# Replacements in a nanobody designed against a HicB family antitoxin

The target was a type II toxin-antitoxin system HicB family antitoxin from unclassified Caudoviricetes.

Target sequence: MKDSYSTIEVEVLLNEKLQYMGVFGSIRWSEADSCWHGKILGTKHLITYEGDSFEELKRSFKEVVEFTLDRYS

Starting nanobody, numbered sequentially along the chain: QVQLVESGGSLVQPGGSLRLSCAASGRVSGLLIMGWFRQAPGKEREFVAAITKRSGSANYADSAKGRFTLSRDNTKNTVYLQMNSLKPDDTAVYYCAASIASADPRDEGWYKYWGQGTQVTVSS

Folding the sequences together gives this model.
């Protein structure tokens, strides 16, 4: 059985972007910091997230998106 | 998830010094910014200082520059606010706050976690 159902909430699009609840974010690896990081796309404010693993990056992205959306609800 | 506990608030005389501490516990690895805000009676809560996890850079409100120093003990997930040359205008409840995102550190709307506050009173 595929493990894709456990990751339905955050999509990885073409290995270039994360998507969750209609919000997109970038995916980058930093050699200097040895971590994954990214930023929310399509907003005026610079909002970033990071993770020591790719799974932590996705978790951080999800939490940041949820927090951001709550601000505007 | 994350708890922030402030300590060190006290009554001090004008010109005195005070050191506030904020200890973070729980899932602290996702915290990117930790900082201090303060609120005097009848006034809006205002930014005091914040420090970023990666760079260790500190940002200060104009009212704090030159008098307050923010530092972080990474081994204890604790930040310290050293306050010198205290004035009656510094009287307020001081709140520790933490953000899971790297955004404008002066914008309180980006801080997900908040402590209960510690009272600082500067009076003769």
């Amino acid at each position: 059985m595929k493990d894709s159902y456990s990751t339905i909430e955050v999509e990885v699009l073409l290995n270039e972007k994360l998507q969750y609840m209609g919000v997109f974010g970038s995916i980058r690896w930093s050699e200097a910091d040895s971590c994954w990081h990214g930023k929310i796309l399509g907003t005026k404010h610079l909002i970033t997230y990071e993770g020591d693993s790719f799974e932590e990056l996705k978790r951080s992205f999800k939490e940041v998106v949820e927090f951001t959306l709550d601000r505007y609800s | 998830q994350v708890q922030l506990v402030e300590s060190g608030g006290s009554l001090v005389q004008p010109g005195g010094s005070l050191r506030l501490s904020c200890a973070a516990s729980g899932r602290v690895s996702g915290l990117l910014i930790m900082g201090w805000f303060r609120q005097a009676p009848g006034k809006e809560r205002e930014f005091v200082a914040a420090i970023t996890k990666r760079s260790g850079s500190a940002n200060y409100a104009d009212s704090a520059k030159g008098r307050f120093t923010l530092s972080r003990d990474n081994t204890k997930n604790t930040v310290y606010l050293q306050m010198n040359s205290l004035k009656p205008d510094d009287t307020a409840v001081y709140y520790c706050a933490a953000s899971i995102a790297s955004a404008d550190p002066r914008d309180e709307g980006w801080y997900k976690y908040w402590g209960q506050g510690t009272q600082v009173t500067v009076s003769s």

All structures and binding changes described here were predicted by a computational model, and none was measured.

## Trial 1: R27L+A101I

In the binder's CDR1 loop, R27 formed a salt bridge with target E63 and lay against the like-charged R59. A101, in CDR3, touched target V64. The variant underperformed the starting design, the first baseline, in silico and could not be placed reliably on the target. Losing the salt bridge may have outweighed any relief from repulsion, although the branched isoleucine could also have fitted poorly.

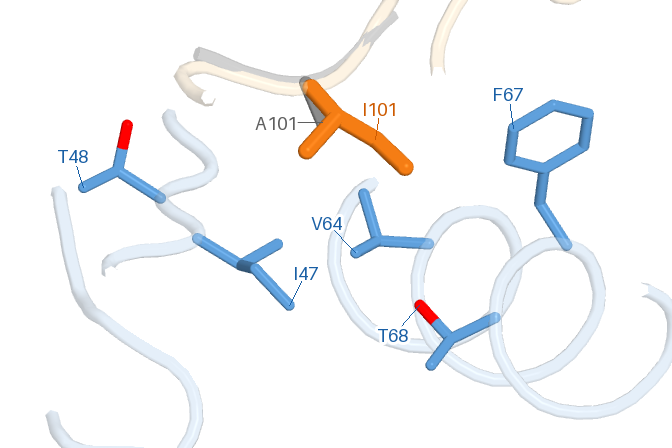
A101I laid onto the baseline pose, with the old side chain gray, the new one orange, and target residues including I47, V64 and F67 blue. In every panel, a dashed line is a polar contact in that particular model; a bond that most other predictions lack is treated as absent in the text.

## Trial 2: W110E

The binder's W110, in CDR3, rested against target I47, F67, T68 and R71. Glutamate here was predicted to be damaging, and no dependable binding geometry emerged. A short, charged side chain probably could not replace a broad aromatic ring on this largely nonpolar patch, even with the positive R71 nearby.

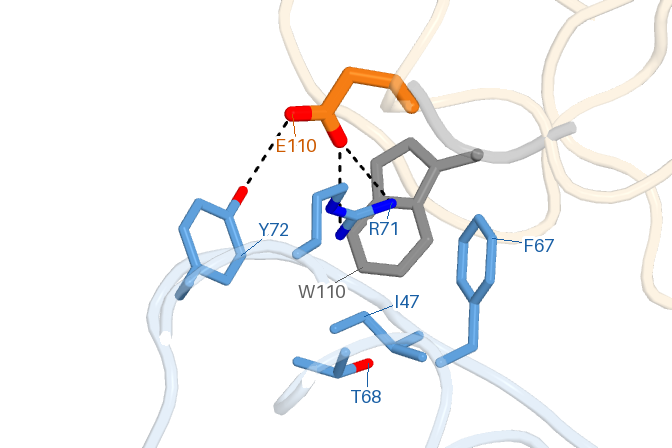
W110E with target I47, F67, T68, R71 and Y72.

## Trial 3: M34V+S102L+E108Q+G109I

The backbone of binder S102 was hydrogen-bonded to that of target T48. Binder G109 grazed target F67 and R71, while M34 and E108 had no consistent partners on the target. The combination came out behind in the prediction. Its placement was uncertain, so the contacts could not identify which replacement was responsible.

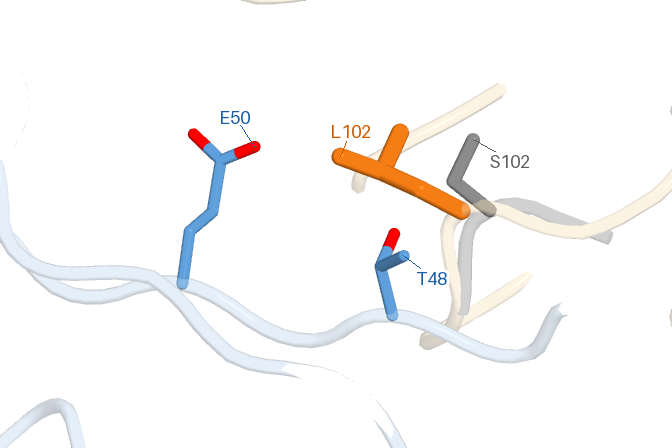
S102L beside target T48 and E50.

## Trial 4: L32I+I100A

Binder L32, in CDR1, leaned on target E50, and I100, in CDR3, lay against the target's helical residues E63 and V64. This variant was a poorer predicted binder, with no trustworthy pose. Trimming isoleucine to alanine plausibly removed useful packing against the helix, but the change in branching at position 32 may also have mattered.

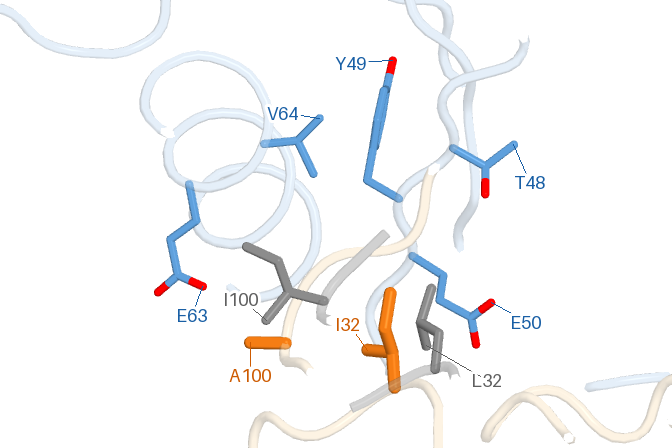
I100A and L32I with target T48, Y49, E50, E63 and V64.

## Trial 5: L32A+G109L+Y111H+K112A

Binder L32 contacted target E50, and K112 lay against target F67. Binder G109 and Y111 only brushed F67, with G109 also skimming target R71. The variant was expected to be a weaker binder, and its interface was unresolved. Both alanines removed side-chain atoms used in packing, a possible cause: even a charged residue such as lysine offers hydrocarbon surface to an aromatic ring.

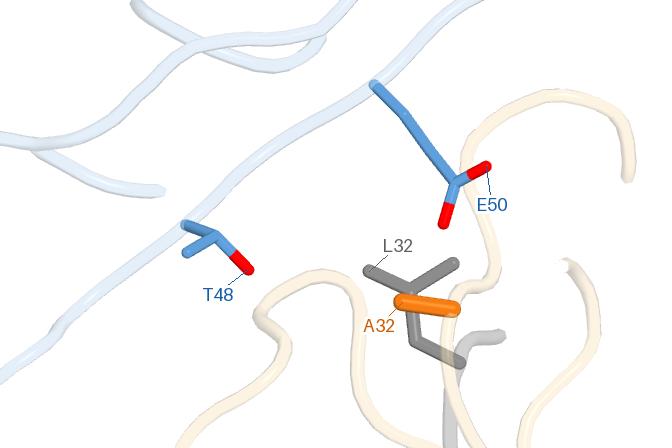
L32A near target T48 and E50.

## Trial 6: L32E+S102R

Both binder positions faced a target strand, L32 touching E50 and S102 bonding to the backbone of T48. The charged pair underperformed in silico, and the model did not settle on a pose. Glutamate at position 32 may have been repelled by target E50, though its effect could not be separated from the arginine's.

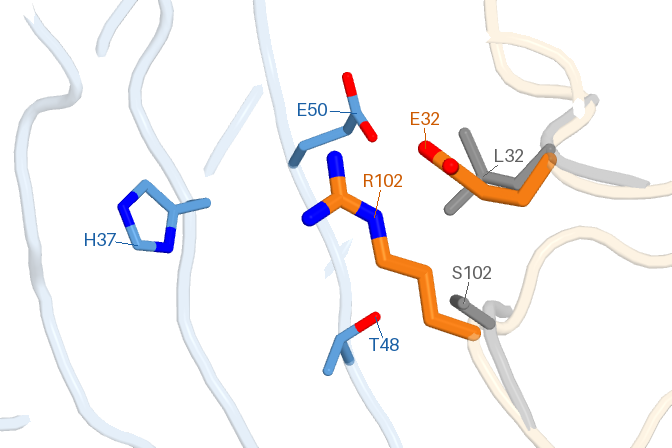
S102R and L32E laid onto the baseline pose, with target H37, T48 and E50.

## Trial 7: R54E+I100H+G109Y+W110F

In the binder's CDR2, R54 lightly touched target D33, C35 and E50. In CDR3, I100 met target E63 and V64, G109 grazed target F67 and R71, and W110 covered target I47, F67, T68 and R71. The set was predicted to be damaging and gave no reliable contacts. An acid facing acidic partners, a more polar residue at 100 and a smaller ring at 110 were all plausible liabilities.

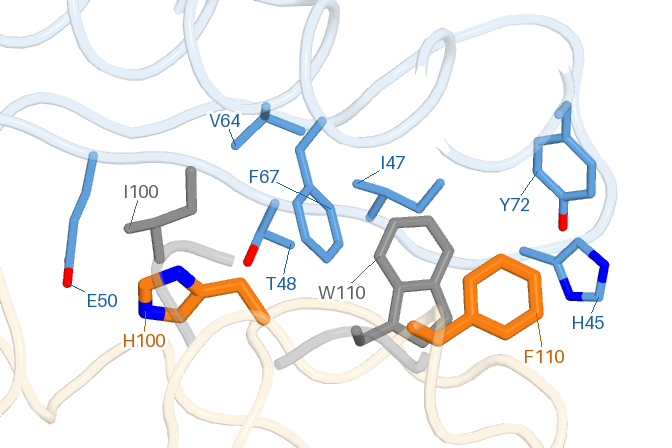
W110F and I100H with target residues including H45, I47, V64 and F67.

## Trial 8: Y111L

Binder Y111 made only glancing contact with target F67. Leucine came out behind in the prediction and left the binding geometry uncertain. So marginal a contact did not explain the loss. The tyrosine may instead have supported the shape of CDR3.

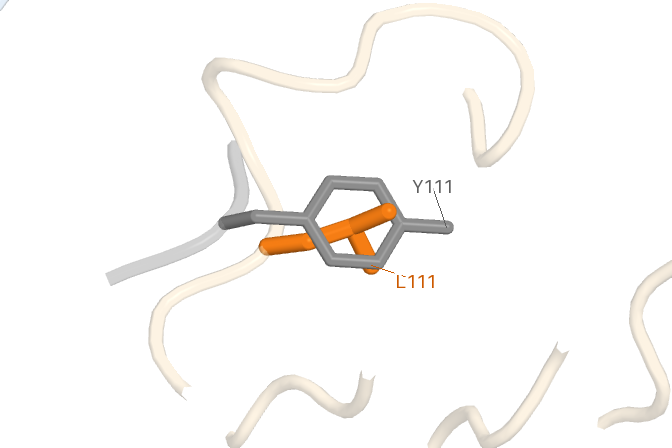
Y111L, with no target residue close enough to be drawn.

## Trial 9: W110V

This replacement put valine in place of binder W110, which contacted target I47, F67, T68 and R71. The result was a poorer predicted binder that could not be positioned with confidence. Together with W110E, it suggested that nonpolar character alone was insufficient and that the ring's size and reach mattered.

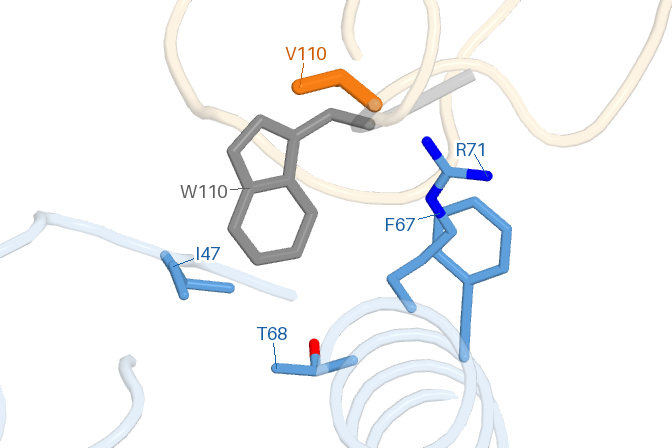
W110V with target I47, F67, T68 and R71.

## Trial 10: I33A+S55T+A101L+S102I

Binder A101 touched target V64, and S102 made the backbone hydrogen bond to target T48. Binder I33 and S55 had no persistent target contacts. The variant outperformed the starting design in silico and became the baseline, carrying all four replacements forward.

L101 reached target I47 and F67 as well as V64, I102 kept the backbone bond, and A33 and T55 still lacked steady partners. Elsewhere, binder L32 gained packing with target Y49, and R54 with target D33, while R27 lost its packing with target R59, and W110 with target F67. Leucine filling a hydrophobic patch was a likely contributor, but no variant isolated it.

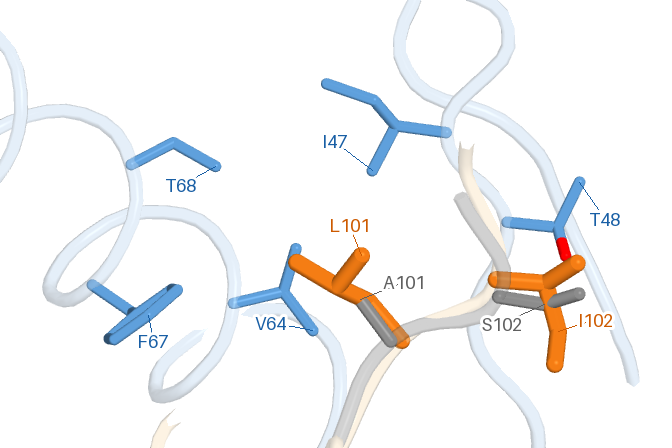
A101L and S102I with target I47, T48, V64, F67 and T68.

## Trial 11: L32K+R54K

In the new baseline, binder L32 lay against target Y49 and E50, while R54 formed both packing contacts and salt bridges with target D33 and E50. The two lysines came out far behind in the prediction, with no credible pose. Positive charge alone apparently did not satisfy this acidic region. Lysine lacks both leucine's branched nonpolar tip and arginine's flat guanidinium group, and either loss could have mattered.

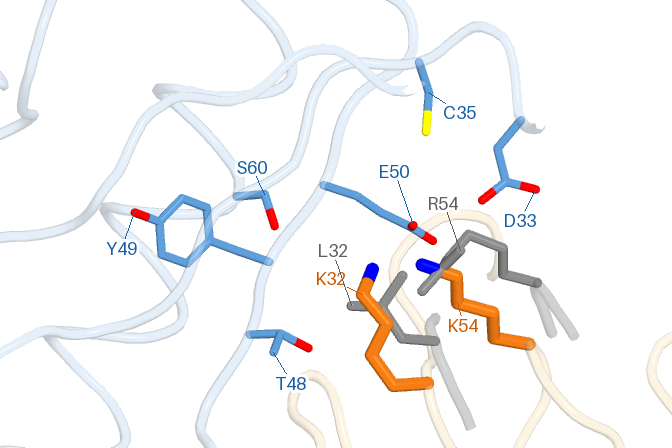
R54K and L32K with target residues including D33, C35, Y49 and E50.

## Trial 12: I100Q+I102V+G109L+Y111H

Binder I100 contacted target E63 and V64, and I102 held the backbone bond to target T48. Binder G109 and Y111 skimmed target F67, the glycine also brushing R71. The variant was expected to be a much weaker binder, and its contacts could not be assigned. Polar glutamine beside target V64 was one possible cause, and losing Y111, already costly in trial 8, was another.

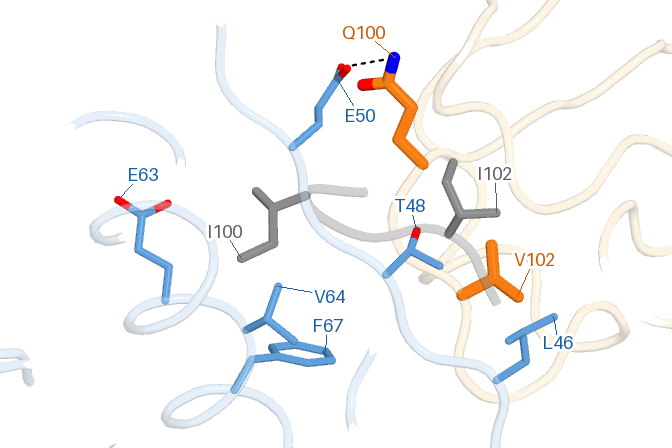
I102V and I100Q with target residues including T48, E63 and V64.

## Trial 13: G109S+Y111I

Both binder residues sat at the fringe of the interface, G109 near target F67 and R71, and Y111 near F67. The pair underperformed in silico by a wide margin and yielded no dependable placement. These faint contacts did not account for the drop, but it was consistent with a structural role for Y111.

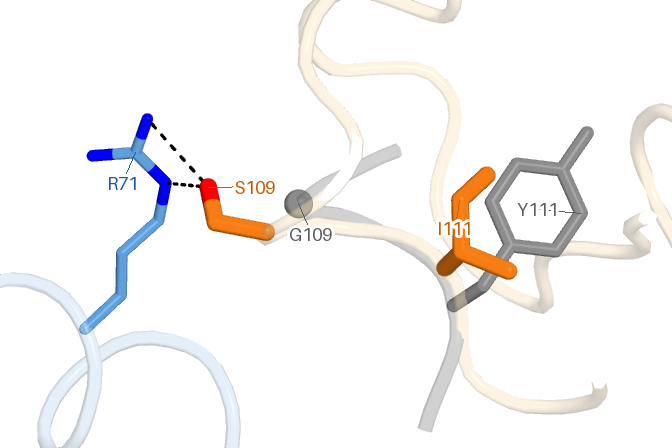
G109S and Y111I with target R71.

## Trial 14: L101A+I102R

Binder L101 sat among target I47, V64 and F67, while I102 bonded to the backbone of target T48. The replacements were predicted to be severely damaging, and the interface was no longer well defined. Returning to alanine probably vacated the hydrophobic patch. However, arginine at 102 had also appeared in the unfavorable trial 6 and may have shared the blame.

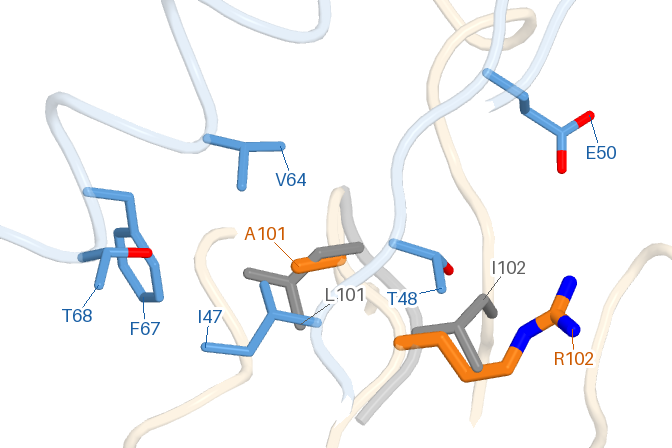
L101A and I102R with target residues including I47, T48, V64 and F67.

## Trial 15: G109D

Binder G109, which only grazed target F67 and R71, was now replaced on its own. Aspartate was predicted to be tolerated, performing about as well as the baseline, and was not carried forward. D109 lay against target R71, forming a salt bridge and a backbone hydrogen bond with it. The cost of stripping water from the charged groups may have offset these new interactions.

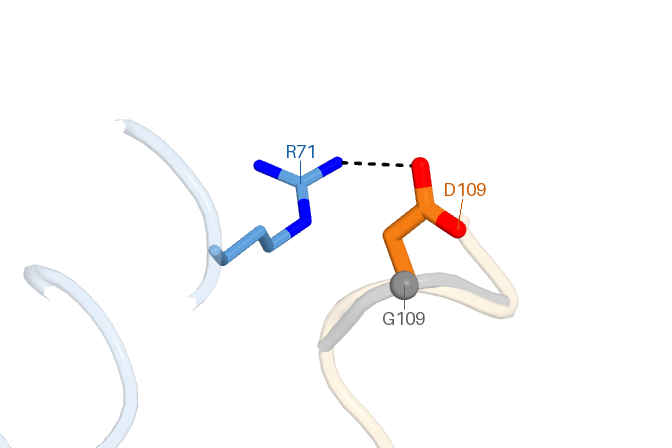
G109D beside target R71.

## Trial 16: G109Q

The same binder glycine, at the edge of target F67 and R71, became glutamine. This was predicted to be advantageous, and Q109 joined the baseline. It formed a hydrogen bond with target Y72, while target R71 lost its salt bridge to binder D107 and its packing with W110. Glutamine's greater length probably let it reach a partner that aspartate had not. Because it was the only replacement, the gain could be credited to it, including any rearrangement it caused.

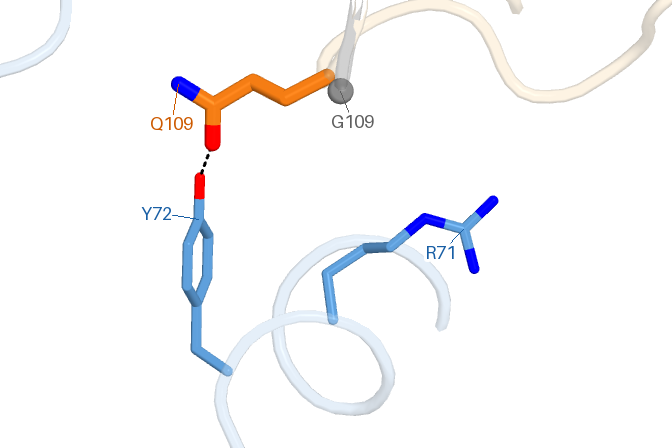
G109Q with target R71 and Y72.

## Trial 17: T52K+L101M

Binder T52, in CDR2, had no lasting target contact, whereas L101 touched target I47, V64 and F67. The pair came out ahead in the prediction, and both replacements entered the baseline. M101 kept leucine's partners, and K52 found no steady one. Binder R27 sat close to the like-charged target R59, and R54 lost its packing with target E50.

These contacts did not clearly explain the gain. Flexible methionine may have fitted the patch more comfortably, or lysine may have added longer-range attraction to the acidic target.

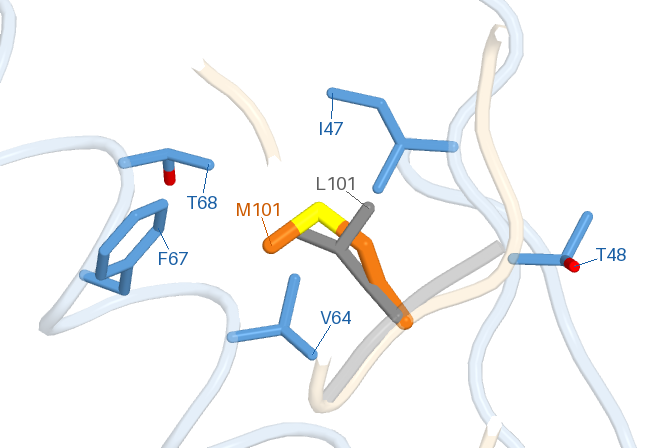
L101M with target I47, T48, V64, F67 and T68.

## The final design: I33A+T52K+S55T+A101M+S102I+G109Q

The design from trial 17 was the best overall. It was a far better predicted binder than the start, with a confidently modelled interface.

Final sequence: QVQLVESGGSLVQPGGSLRLSCAASGRVSGLLAMGWFRQAPGKEREFVAAIKKRTGSANYADSAKGRFTLSRDNTKNTVYLQMNSLKPDDTAVYYCAASIMIADPRDEQWYKYWGQGTQVTVSS

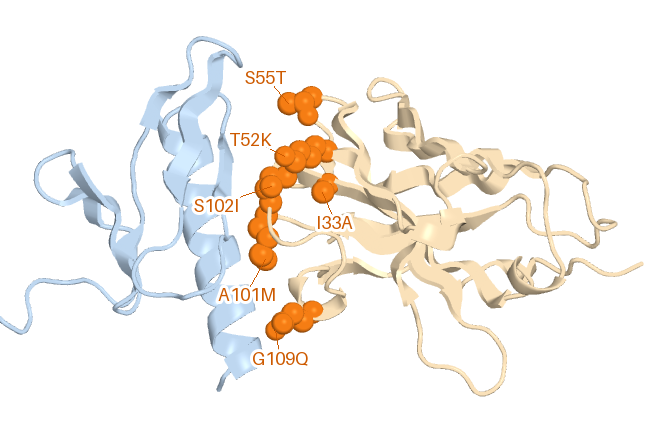
The whole final complex, with the target pale blue, the binder pale orange, and side chains that differ from the start as orange spheres.

## What this target wants from a binder

The predictions favored a nonpolar CDR3 core: isoleucine at 100 against target E63 and V64, and methionine or leucine at 101 across target I47, V64 and F67. Binder I102 bonded to target T48 through its backbone, and A103 touched target I47. Tryptophan was preferred at 110, where it finally met target H45, I47 and Y72, while K112 lay against target F67.

Around this core, the favored design used long polar side chains. Binder Q109 hydrogen-bonded to target Y72 and R71, R27 formed a salt bridge with target E63, and R54 paired with target E50 and D52 while resting against D33 and C35. Leucine at 32 covered target Y49 and E50.

The clearest predicted liabilities were glutamate or valine at 110 and leucine in place of Y111, despite that tyrosine's slight contact. The predictions also argued against charge at 32 or 102, small or polar residues at 100, a return to alanine at 101, and replacing R27 or R54, though these changes were tried only in combination.